User: The target is a DUF192 domain-containing protein from Gammaproteobacteria, and the starting binder is a 72-residue minibinder. The target sequence shown may be only one domain of the protein.
Target: MRLTARRWPLLLLMLACHAGADEALDAAFERDVLIIEASRFACYRFDVWLAVDRPQQMRGLMHVREMPDTSGMLFIYDSADYRSMWMKNTFIALDIAFARADGSIANIIANTEPQSLQSISSTDAVMYVLELNAGTAGRLSIDQNSRLLWGPVFAKGSGNDERGDPDSIVGLYKTAAIDSAR
Starting binder: MSKEELIKELRKVIEKAEKKGLERAVMIAFALVSKASPGTIAALNYPNNADKLTEEELKKVIEKVKKIIEEA

The predicted pose of the binder on its target:
């Protein structure tokens, strides 16, 4: 048989891990849409898990073995401050972006070392930290000239009046249009 | 409407949005409709890439761009 037997056992293990990882994250974190404006010529949609409270932020992507390349985790803080992250109990390499309150990128640390306890720090006061699969920032040209565009979080089980628009696209457009008109 | 008619309609609404300075909002509309991986999503050159969208995607983008123009 020319079909390699070694791939069948690995594929089965990978499928089992994939199903468990996404469900565990969905149980602990809400999802939302993030738009990354890489440049004036390129915008990209990500579906992110939101880390908004201290337990969520302390956990992050710990114990995650894989996530989709169109996904990430957005850490949202109450105030702008200098922030540090680490890769403790984090088994996948990441690109980590630090963003100011207006969504502008302060700095990016690419290809972080899994399980490293070294501090990874922002160069400015930030309100957001974005964690993506390693290599994503390079492939999409996401750098210090890029901007994160994130609208209001959809409250689980409670309505915002704007939830009638499933993509919240109107809120994002109004913000982007105001900025463009300047 | 045929796909060709949808592409013509899309170009008209994009031109109207551009005259209002809404280019950035149009790019966001394309990004929201796209289901491709971030590494393959080309929100760039949307007039030249319109034929790569499905009829459903074209209708969705047209609707979103019209709404942006109306609310601007």
């Amino acid at each position: 048989m020319r079909l390699t037997a070694r791939r069948w056992p690995l594929l089965l293990l990978m499928l089992a891990c994939h199903a468990g990882a996404d469900e565990a994250l969905d149980a602990a974190f809400e999802r939302d849409v993030l738009i990354i404006e890489a440049s004036r010529f390129a915008c990209y949609r990500f579906d992110v898990w939101l880390a908004v409270d201290r337990p969520q932020q302390m956990r992050g992507l710990m114990h995650v073995r894989e996530m989709p390349d169109t996904s990430g985790m957005l850490f949202i803080y109450d105030s702008a401050d200098y922030r540090s992250m680490w890769m403790k109990n984090t088994f996948i390499a990441l690109d980590i972006a630090f963003a100011r309150a207006d969504g502008s990128i302060a700095n990016i640390i690419a290809n972080t070392e899994p399980q490293s306890l070294q501090s990874i720090s922002s160069t400015d006061a930030v309100m957001y930290v974005l964690e993506l699969n390693a290599g994503t920032a390079g492939r999409l040209s996401i750098d210090q000239n890029s901007r994160l565009l994130w609208g209001p979080v959809f409250a689980k089980g409670s309505g915002n009046d704007e939830r009638g628009d499933p993509d919240s696209i109107v809120g994002l457009y109004k913000t982007a249009a105001i900025d463009s008109a300047r | 409407m045929s796909k060709e008619e949808l592409i013509k309609e899309l170009r008209k609404v994009i031109e109207k949005a551009e005259k209002k300075g809404l280019e950035r909002a149009v790019m966001i509309a394309f990004a929201l409709v796209s289901k491709a991986s971030p590494g393959t999503i080309a929100a760039l050159n949307y007039p030249n890439n319109a034929d790569k969208l499905t009829e459903e995607e074209l209708k969705k983008v047209i609707e979103k761009v019209k709404k942006i123009i109306e609310e601007a």
What does the binding site look like?

Expert: It combines target strands running from about Val33 to Arg45, the loop at Asp165 to Ser168, and the helix that follows, with Ile169, Leu172 and Tyr173. Greasy side chains such as Val33, Ile35 and Ile169 lie near charged ones such as Glu37, Arg45 and Asp167. The binder's helices 2 and 4 supply most of its modelled contacts. All of this is computed, not measured: binding effects are inferred from predicted complex structures and how their interfaces score.

User: The first mutant changes alanine 25 to glutamate in helix 2, alanine 36 to valine in strand 1, and glutamate 63 to arginine in helix 4. How does it compare with the start?

Expert: The three edits together are predicted to be beneficial, so they are carried forward. Residue 25 packs against the target's Tyr173 before and after. Val36 only brushes Thr70, where alanine touched nothing. The clearest new contact is at 63: glutamate had no steady partner, while Arg63 forms a salt bridge with the target's Asp167. Opposite charges probably help here, though the trial doesn't separate the three edits.

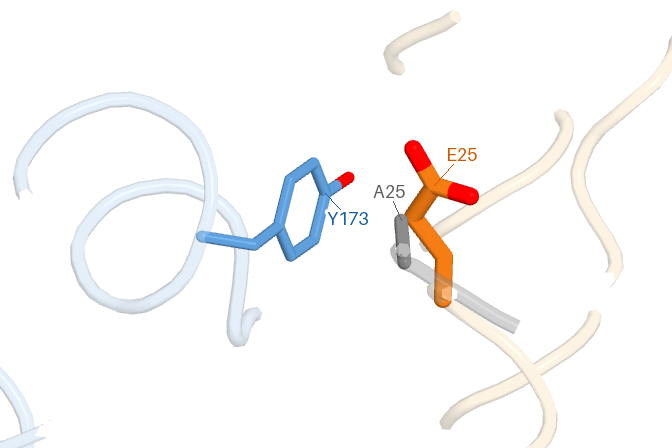
Alanine 25 to glutamate, with the old side chain in gray, the new one in orange and the target's Tyr173 in blue. These views use one predicted model apiece and draw its polar contacts as dashes; the text counts only contacts that most of the models share.

User: On that new best design, the next mutant changes valine 33 to isoleucine in helix 2, serine 37 to lysine in strand 1, and alanine 42 to leucine in helix 3. What happens?

Expert: Predicted binding is strongly reduced, and the best design so far stands. Before the edits, Val33 grazes the target's Arg45, Ser37 grazes Thr70, and Ala42 has no steady contact. The mutant's modelled pose is too uncertain to compare contacts, so they don't explain the size of the drop.

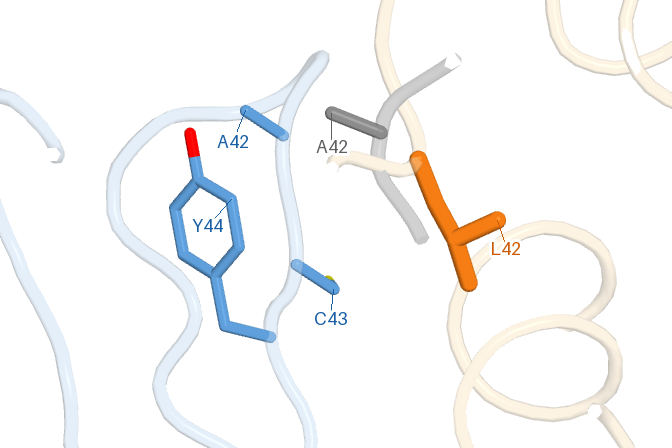
Alanine 42 to leucine, shown with the target's Ala42, Cys43 and Tyr44.

User: What about three edits in helix 2: arginine 24 to lysine, glutamate 25 to aspartate, and leucine 32 to valine?

Expert: That mutant is predicted to be strongly deleterious and is dropped. In the best design so far, Arg24 pairs with the target's Glu37, Glu25 packs on Tyr173, and Leu32 sits against Ile35, Phe154, Ile169 and Leu172. No reliable pose emerges afterward. Lysine and aspartate keep the original charges, so lost charge is not the likely cause; shorter side chains at 25 and 32 may fill the site less well.

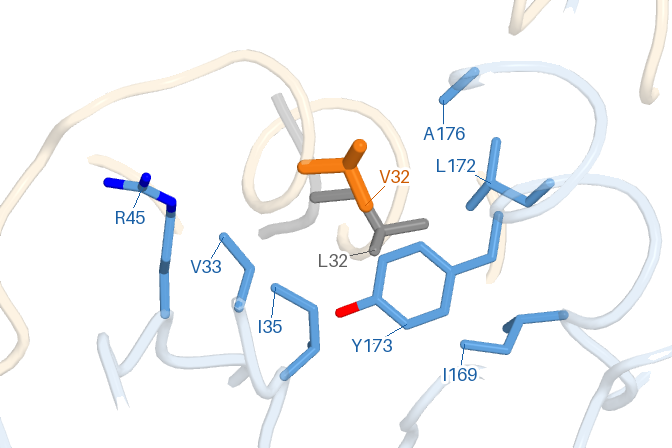
Leucine 32 to valine, shown with the target's Val33, Ile35, Arg45, Ile169, Leu172, Tyr173 and Ala176.

User: Now leucine 32 to tyrosine in helix 2, with lysine 35 to glycine in the loop before strand 1?

Expert: Predicted binding is improved, and both edits are kept. Tyr32 packs on the target's Val33, Ile35, Ile169 and Leu172, giving up Phe154 but keeping its backbone hydrogen bond to Arg45. Lys35 had no steady contact; Gly35 pairs backbone to backbone with Arg45. Nearby, Val36 now packs on Tyr44 and Ser37's backbone bonds to that of Cys43, although Arg24, Met27 and Pro38 each lose a packing contact. A broad aromatic ring plausibly suits this greasy patch, but the credit is shared.

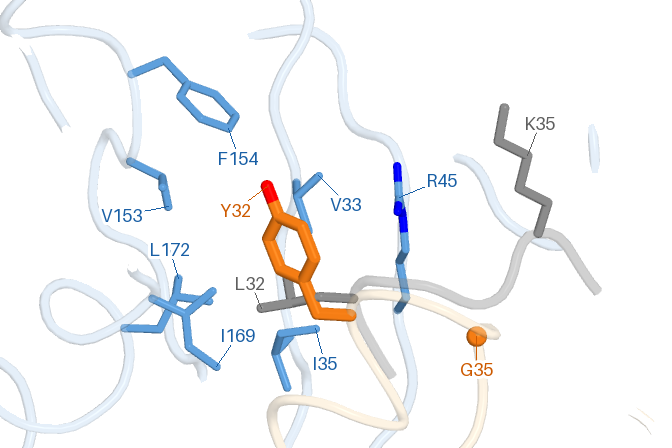
Leucine 32 to tyrosine and lysine 35 to glycine, shown with the target's Val33, Ile35, Arg45, Val153, Phe154, Ile169 and Leu172.

User: Does methionine 27 to leucine in helix 2, together with glycine 39 to methionine in the loop after strand 1, change the prediction?

Expert: Yes, it is strongly deleterious, so neither edit is kept. Met27 packs on the target's Phe41, whereas Leu27 only skims Arg40 and Cys43. Residue 39 grazes Phe41 either way. Farther off, Ile28 loses Ile35 and Ile68 loses Tyr173. Leucine's shorter side chain may reach the strand less well, but the pair can't be separated.

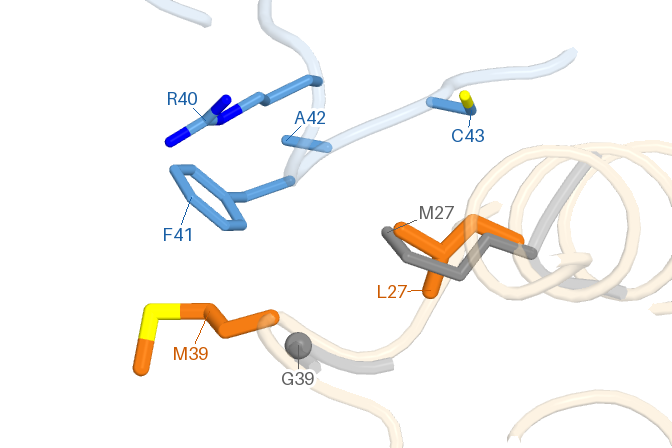
Methionine 27 to leucine and glycine 39 to methionine, shown with the target's Arg40, Phe41, Ala42 and Cys43.

User: The next mutant returns glutamate 25 to alanine and changes glycine 35 to tyrosine. What is the outcome?

Expert: Binding is predicted to fall sharply, and the best design so far is unchanged. It has Glu25 packed on the target's Tyr173 and Gly35 in a backbone pairing with Arg45. The mutant gives no trustworthy pose, so the fate of either contact is unclear. Tyrosine's bulk might crowd the loop, but the model can't confirm that.

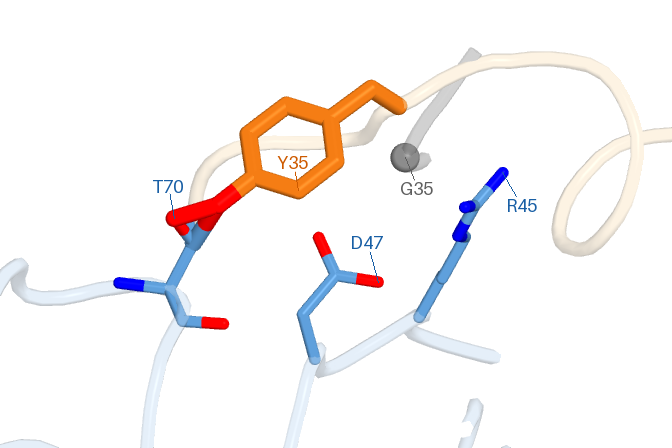
Glycine 35 to tyrosine, shown with the target's Arg45, Asp47 and Thr70.

User: In strand 1, what do serine 37 to glycine and proline 38 to leucine do?

Expert: The pair is predicted to be beneficial and is carried forward. Ser37 loses its side chain's hydrogen bond to the backbone of the target's Cys43, but Gly37 keeps the backbone-to-backbone bond there. Leu38 skims Phe41 and Ala42, where proline touched only Phe41. Met27 gains packing on Arg40, Ala42 and Cys43, while Ile28 loses Ile35. The better-packed Met27 may account for some of the gain; which edit brings it about is unknown.

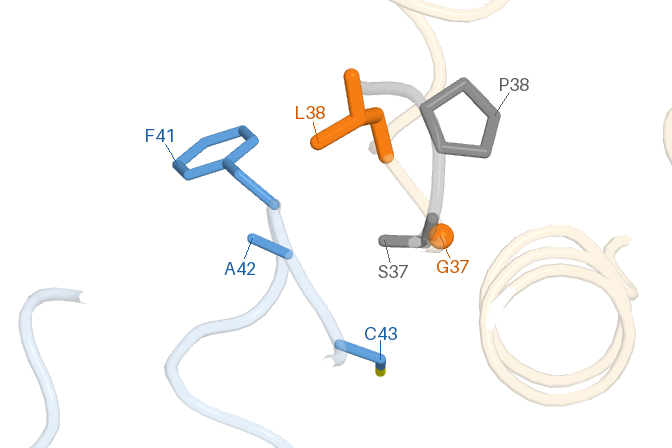
Serine 37 to glycine and proline 38 to leucine, shown with the target's Phe41, Ala42 and Cys43.

User: Next come glutamate 25 to glycine, glycine 35 to serine, and arginine 63 to asparagine. Is that mutant better?

Expert: No, predicted binding is strongly reduced, and all three edits are left out. Gly25 merely grazes the target's Tyr173, Ser35 loses the backbone bond to Arg45, and Asn63 loses Asp167 altogether. The whole pose also moves, costing Ala31 its packing on Ile35 and Tyr44, and Val36 its packing on Tyr44. Asparagine has no charge to pair with Asp167, which is probably part of the loss.

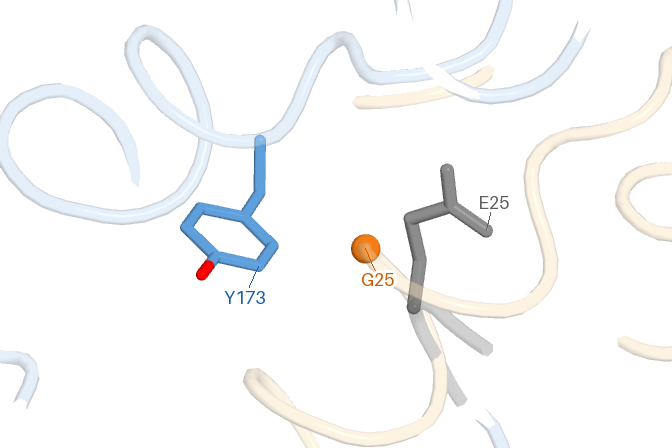
Glutamate 25 to glycine, shown with the target's Tyr173.

User: And three more in helix 2: isoleucine 28 to alanine, alanine 29 to glycine, and tyrosine 32 to methionine?

Expert: This mutant is predicted to be strongly deleterious and is not kept. Ile28 packs on the target's Leu149 and Ile169, Ala29 brushes Ile169, and Tyr32 covers Val33, Ile35, Ile169 and Leu172. The replacements yield no dependable pose. All three are smaller or slimmer, so the greasy patch is probably less well filled.

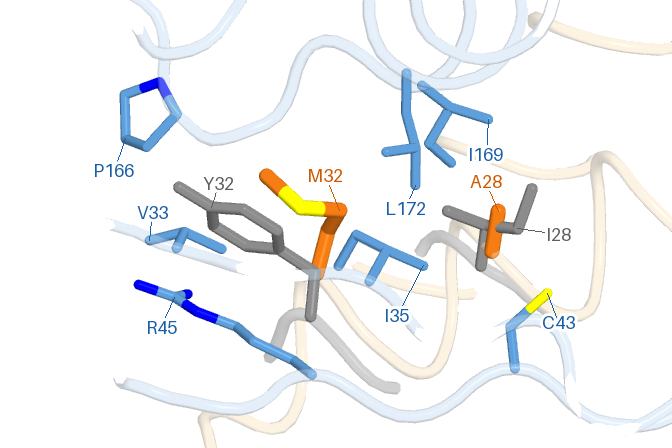
Tyrosine 32 to methionine and isoleucine 28 to alanine, shown with the target's Val33, Ile35, Cys43, Arg45, Pro166, Ile169 and Leu172.

User: How does alanine 31 to tyrosine in helix 2 fare, alongside isoleucine 68 to methionine and glutamate 71 to leucine in helix 4?

Expert: Poorly: a large loss of binding is predicted, and the best design so far remains. There, Ala31 nestles against the target's Ile35, Cys43 and Tyr44, and Ile68 against Ile169 and Tyr173. Glu71's side chain hydrogen-bonds to Ser168, and its backbone to Lys174. The mutant's pose is unreliable. Tyrosine is far larger than alanine and may not fit at 31, but the other edits could matter as much.

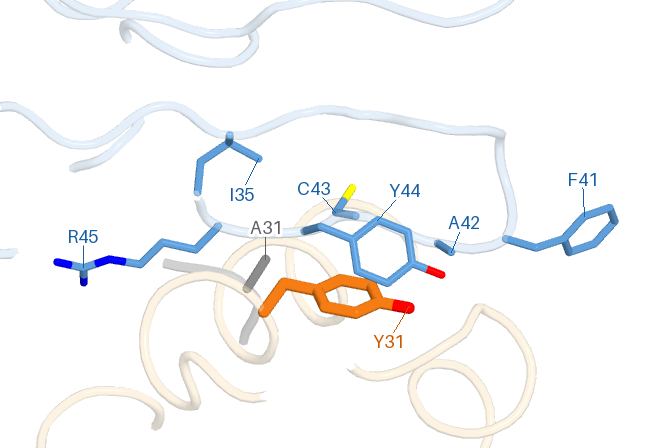
Alanine 31 to tyrosine, with the mutant laid onto the earlier design's pose, shown with the target's Ile35, Phe41, Ala42, Cys43, Tyr44 and Arg45.

User: In helix 3, what about asparagine 45 to proline and tyrosine 46 to asparagine?

Expert: The pair is predicted to be neutral, so the best design so far stays as it is. Neither position has a steady contact with the target before or after, which fits an unchanged interface.

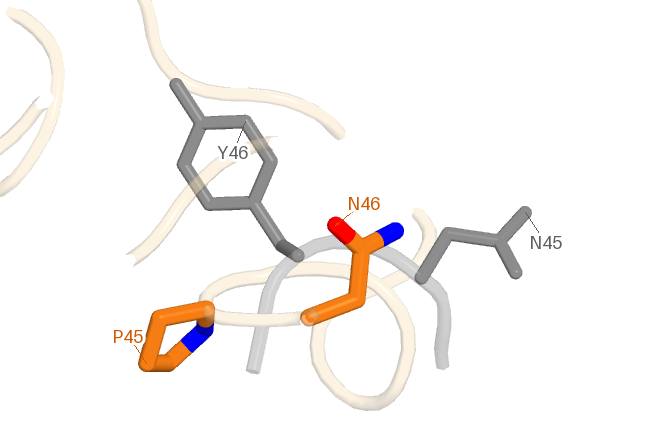
Asparagine 45 to proline and tyrosine 46 to asparagine, with the old binder laid onto the new pose and no target residue close enough to be drawn.

User: What follows from leucine 38 to isoleucine in strand 1, with lysine 64 to threonine and lysine 67 to glutamine in helix 4?

Expert: Predicted binding is greatly reduced, and these edits are discarded. Residue 38 still just touches the target's Phe41 and Ala42. Lys64 hydrogen-bonds to the backbone of Pro166 and packs on Asp167 and Ile169; Thr64 keeps only Ile169. Lys67 has a salt bridge to Asp165, while Gln67 packs on Val170 instead. The pose shifts, and Arg63 loses Asp167 too. Uncharged side chains probably suit this acidic loop less well.

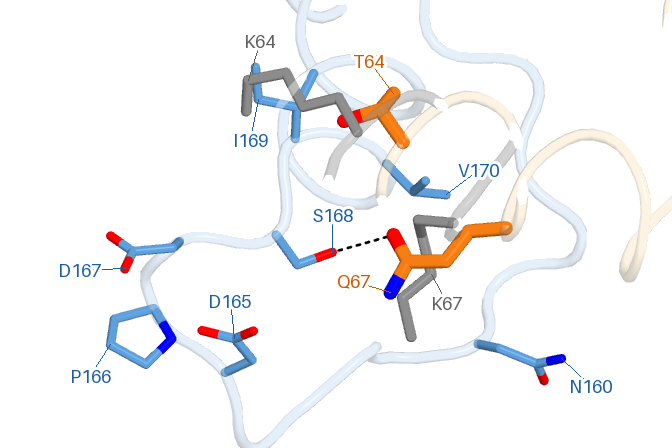
Lysine 67 to glutamine and lysine 64 to threonine, shown with the target's Asn160, Asp165, Pro166, Asp167, Ser168, Ile169 and Val170.

User: Consider glutamate 25 to lysine, methionine 27 to tyrosine, and glycine 39 to serine. Does that help?

Expert: It is predicted to be strongly deleterious, so the best design so far is untouched. Lys25 still packs on the target's Tyr173, and Ser39 keeps the backbone bond to Phe41. Tyr27 gains hydrogen bonds to Glu37 and to the backbone of Arg40, but loses Met27's packing on Phe41 and Ala42. Ala31, Lys64 and Lys67 each lose a contact as well. These changes don't fully explain so large a drop.

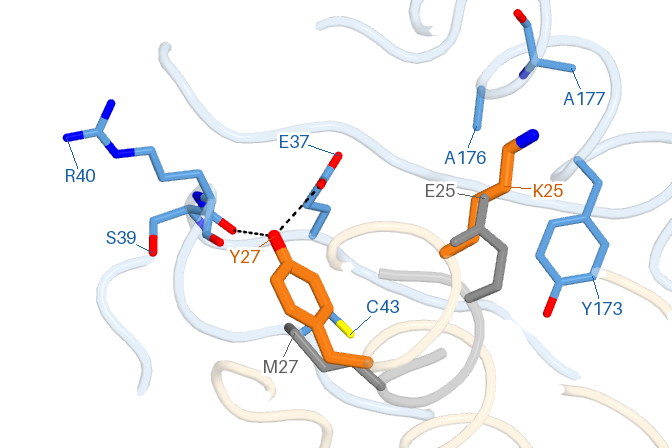
Methionine 27 to tyrosine and glutamate 25 to lysine, shown with the target's Glu37, Ser39, Arg40, Cys43, Tyr173, Ala176 and Ala177.

User: Two edits in helix 4 now: lysine 64 to alanine and glutamate 71 to phenylalanine?

Expert: Together they are predicted to be deleterious, though less severely than the previous mutant, and they are not kept. Ala64 holds only the target's Ile169. Phe71 packs on Val170, Tyr173 and Lys174 but loses the hydrogen bonds to Ser168 and Lys174. Arg24 gains contacts with Ala176 and Ser180, yet Arg63 loses Asp167 and Lys67 loses its salt bridge to Asp165. The lost charge pairs probably outweigh the added packing.

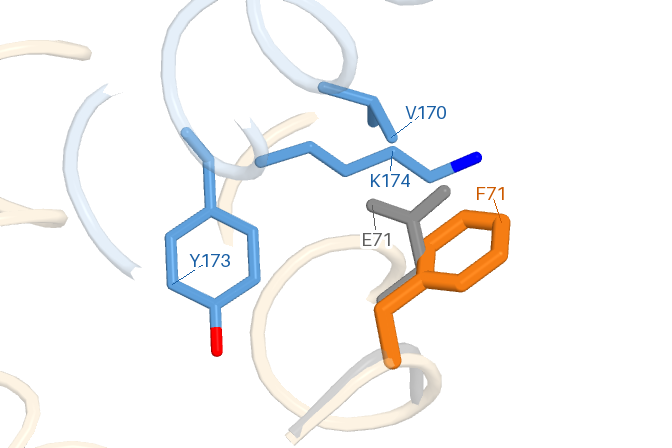
Glutamate 71 to phenylalanine, with the old binder laid onto the new pose, shown with the target's Val170, Tyr173 and Lys174.

User: What if arginine 24 becomes phenylalanine, glycine 35 alanine, and glycine 37 valine?

Expert: Predicted binding is strongly reduced, and the mutant is rejected. Arg24 has a salt bridge to the target's Glu37, and its side chain hydrogen-bonds to the backbone of Tyr173. Gly35 and Gly37 make backbone bonds to Arg45 and Cys43. With no reliable pose, the fate of those bonds is unknown, but phenylalanine certainly can't form a salt bridge with Glu37.

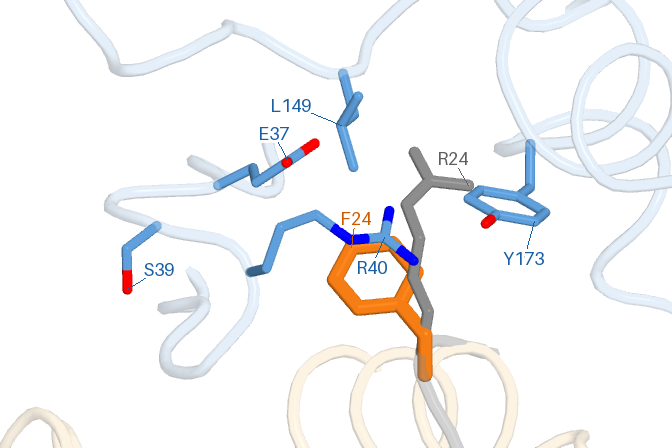
Arginine 24 to phenylalanine, shown with the target's Glu37, Ser39, Arg40, Leu149 and Tyr173.

User: And arginine 24 to lysine, arginine 63 to tyrosine, and lysine 67 to histidine?

Expert: That combination is predicted to be deleterious, by a plain rather than a large margin, and is set aside. Lys24 keeps the salt bridge to the target's Glu37 but not the bond to Tyr173's backbone. Tyr63 only skims Asp167, and His67 touches nothing steadily. Lys64 also loses its bond to Pro166's backbone, and Ile68 its packing on Tyr173. Weaker charge pairing with the acidic loop is the likeliest reason.

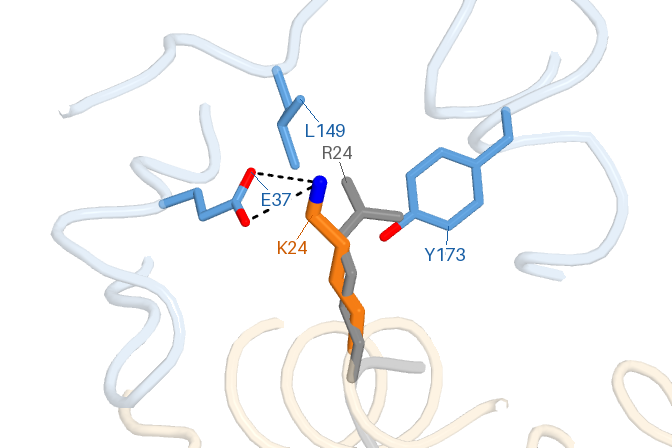
Arginine 24 to lysine, shown with the target's Glu37, Leu149 and Tyr173.

User: How about glutamate 25 to tyrosine, glycine 35 to methionine, and glutamate 71 to methionine?

Expert: A large drop in binding is predicted, so none of them is adopted. Tyr25 lightly touches the target's Asp167, Ile169 and Tyr173. Met35 keeps the backbone bond to Arg45 and adds packing on Arg45 and Thr70. Met71 only grazes Leu172, losing Glu71's bonds to Ser168 and Lys174. The pose shifts, and Arg63 and Lys64 no longer pack on Asp167. Methionine's side chain can't replace glutamate's charge or hydrogen bonding, a probable part of the cost.

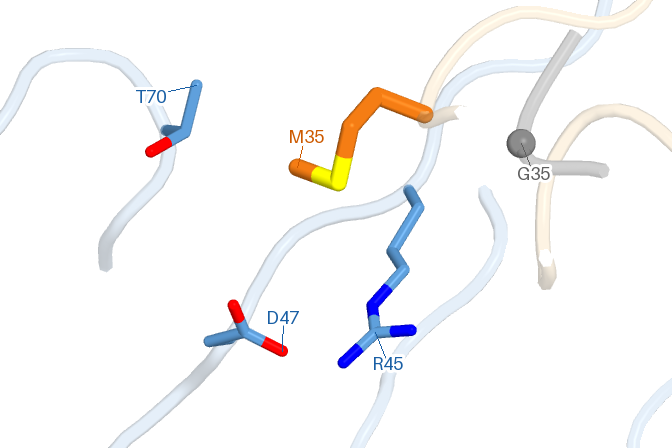
Glycine 35 to methionine, shown with the target's Arg45, Asp47 and Thr70.

User: That completes the set. Which design is best overall?

Expert: It is the mutant that added glycine 37 and leucine 38 to the earlier glutamate 25, tyrosine 32, glycine 35, valine 36 and arginine 63. It is predicted to bind far better than the start, with a confidently modelled interface, though whether it really binds is unknown.
Best design: MSKEELIKELRKVIEKAEKKGLEREVMIAFAYVSGVGLGTIAALNYPNNADKLTEEELKKVIRKVKKIIEEA

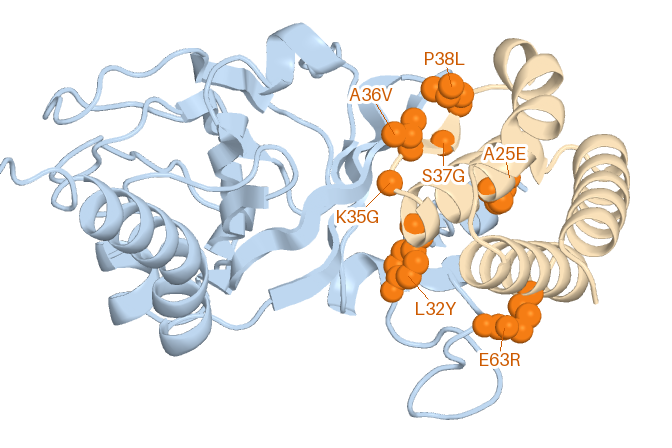
The whole final complex, with the target in pale blue, the binder in pale orange, and the side chains that differ from the start as orange spheres.

User: So what does this target want from a binder?

Expert: The predictions favor three things. First, a snug, greasy face on helix 2: tyrosine at 32 against Val33, Ile35, Ile169 and Leu172, with methionine at 27, isoleucine at 28 and a small alanine at 31. Leucine, valine and methionine at 32 all belong to weaker designs.

Second, charges that match the target's. Arginine 24 faces Glu37, while arginine 63, lysine 64 and lysine 67 gather around the loop at Asp165 to Ser168. Every mutant that replaces one of those three helix 4 residues with an uncharged or weakly charged one is predicted to be worse. Glutamate is favored at 71, where leucine, phenylalanine and methionine all appear in weaker mutants, and at 25, though its contact with Tyr173 doesn't show why.

Third, a slim edge strand. Glycines at 35 and 37 pair through their backbones with Arg45 and Cys43, and every bulkier replacement tried for them comes in a mutant predicted to be much worse.

What to avoid, then, is trimming the greasy face, neutralizing the positive charges near the acidic loop, or adding side chains at 35 and 37. Helix 3 positions 45 and 46 seem free to vary. Because edits were always tried in groups, each position's share remains an inference.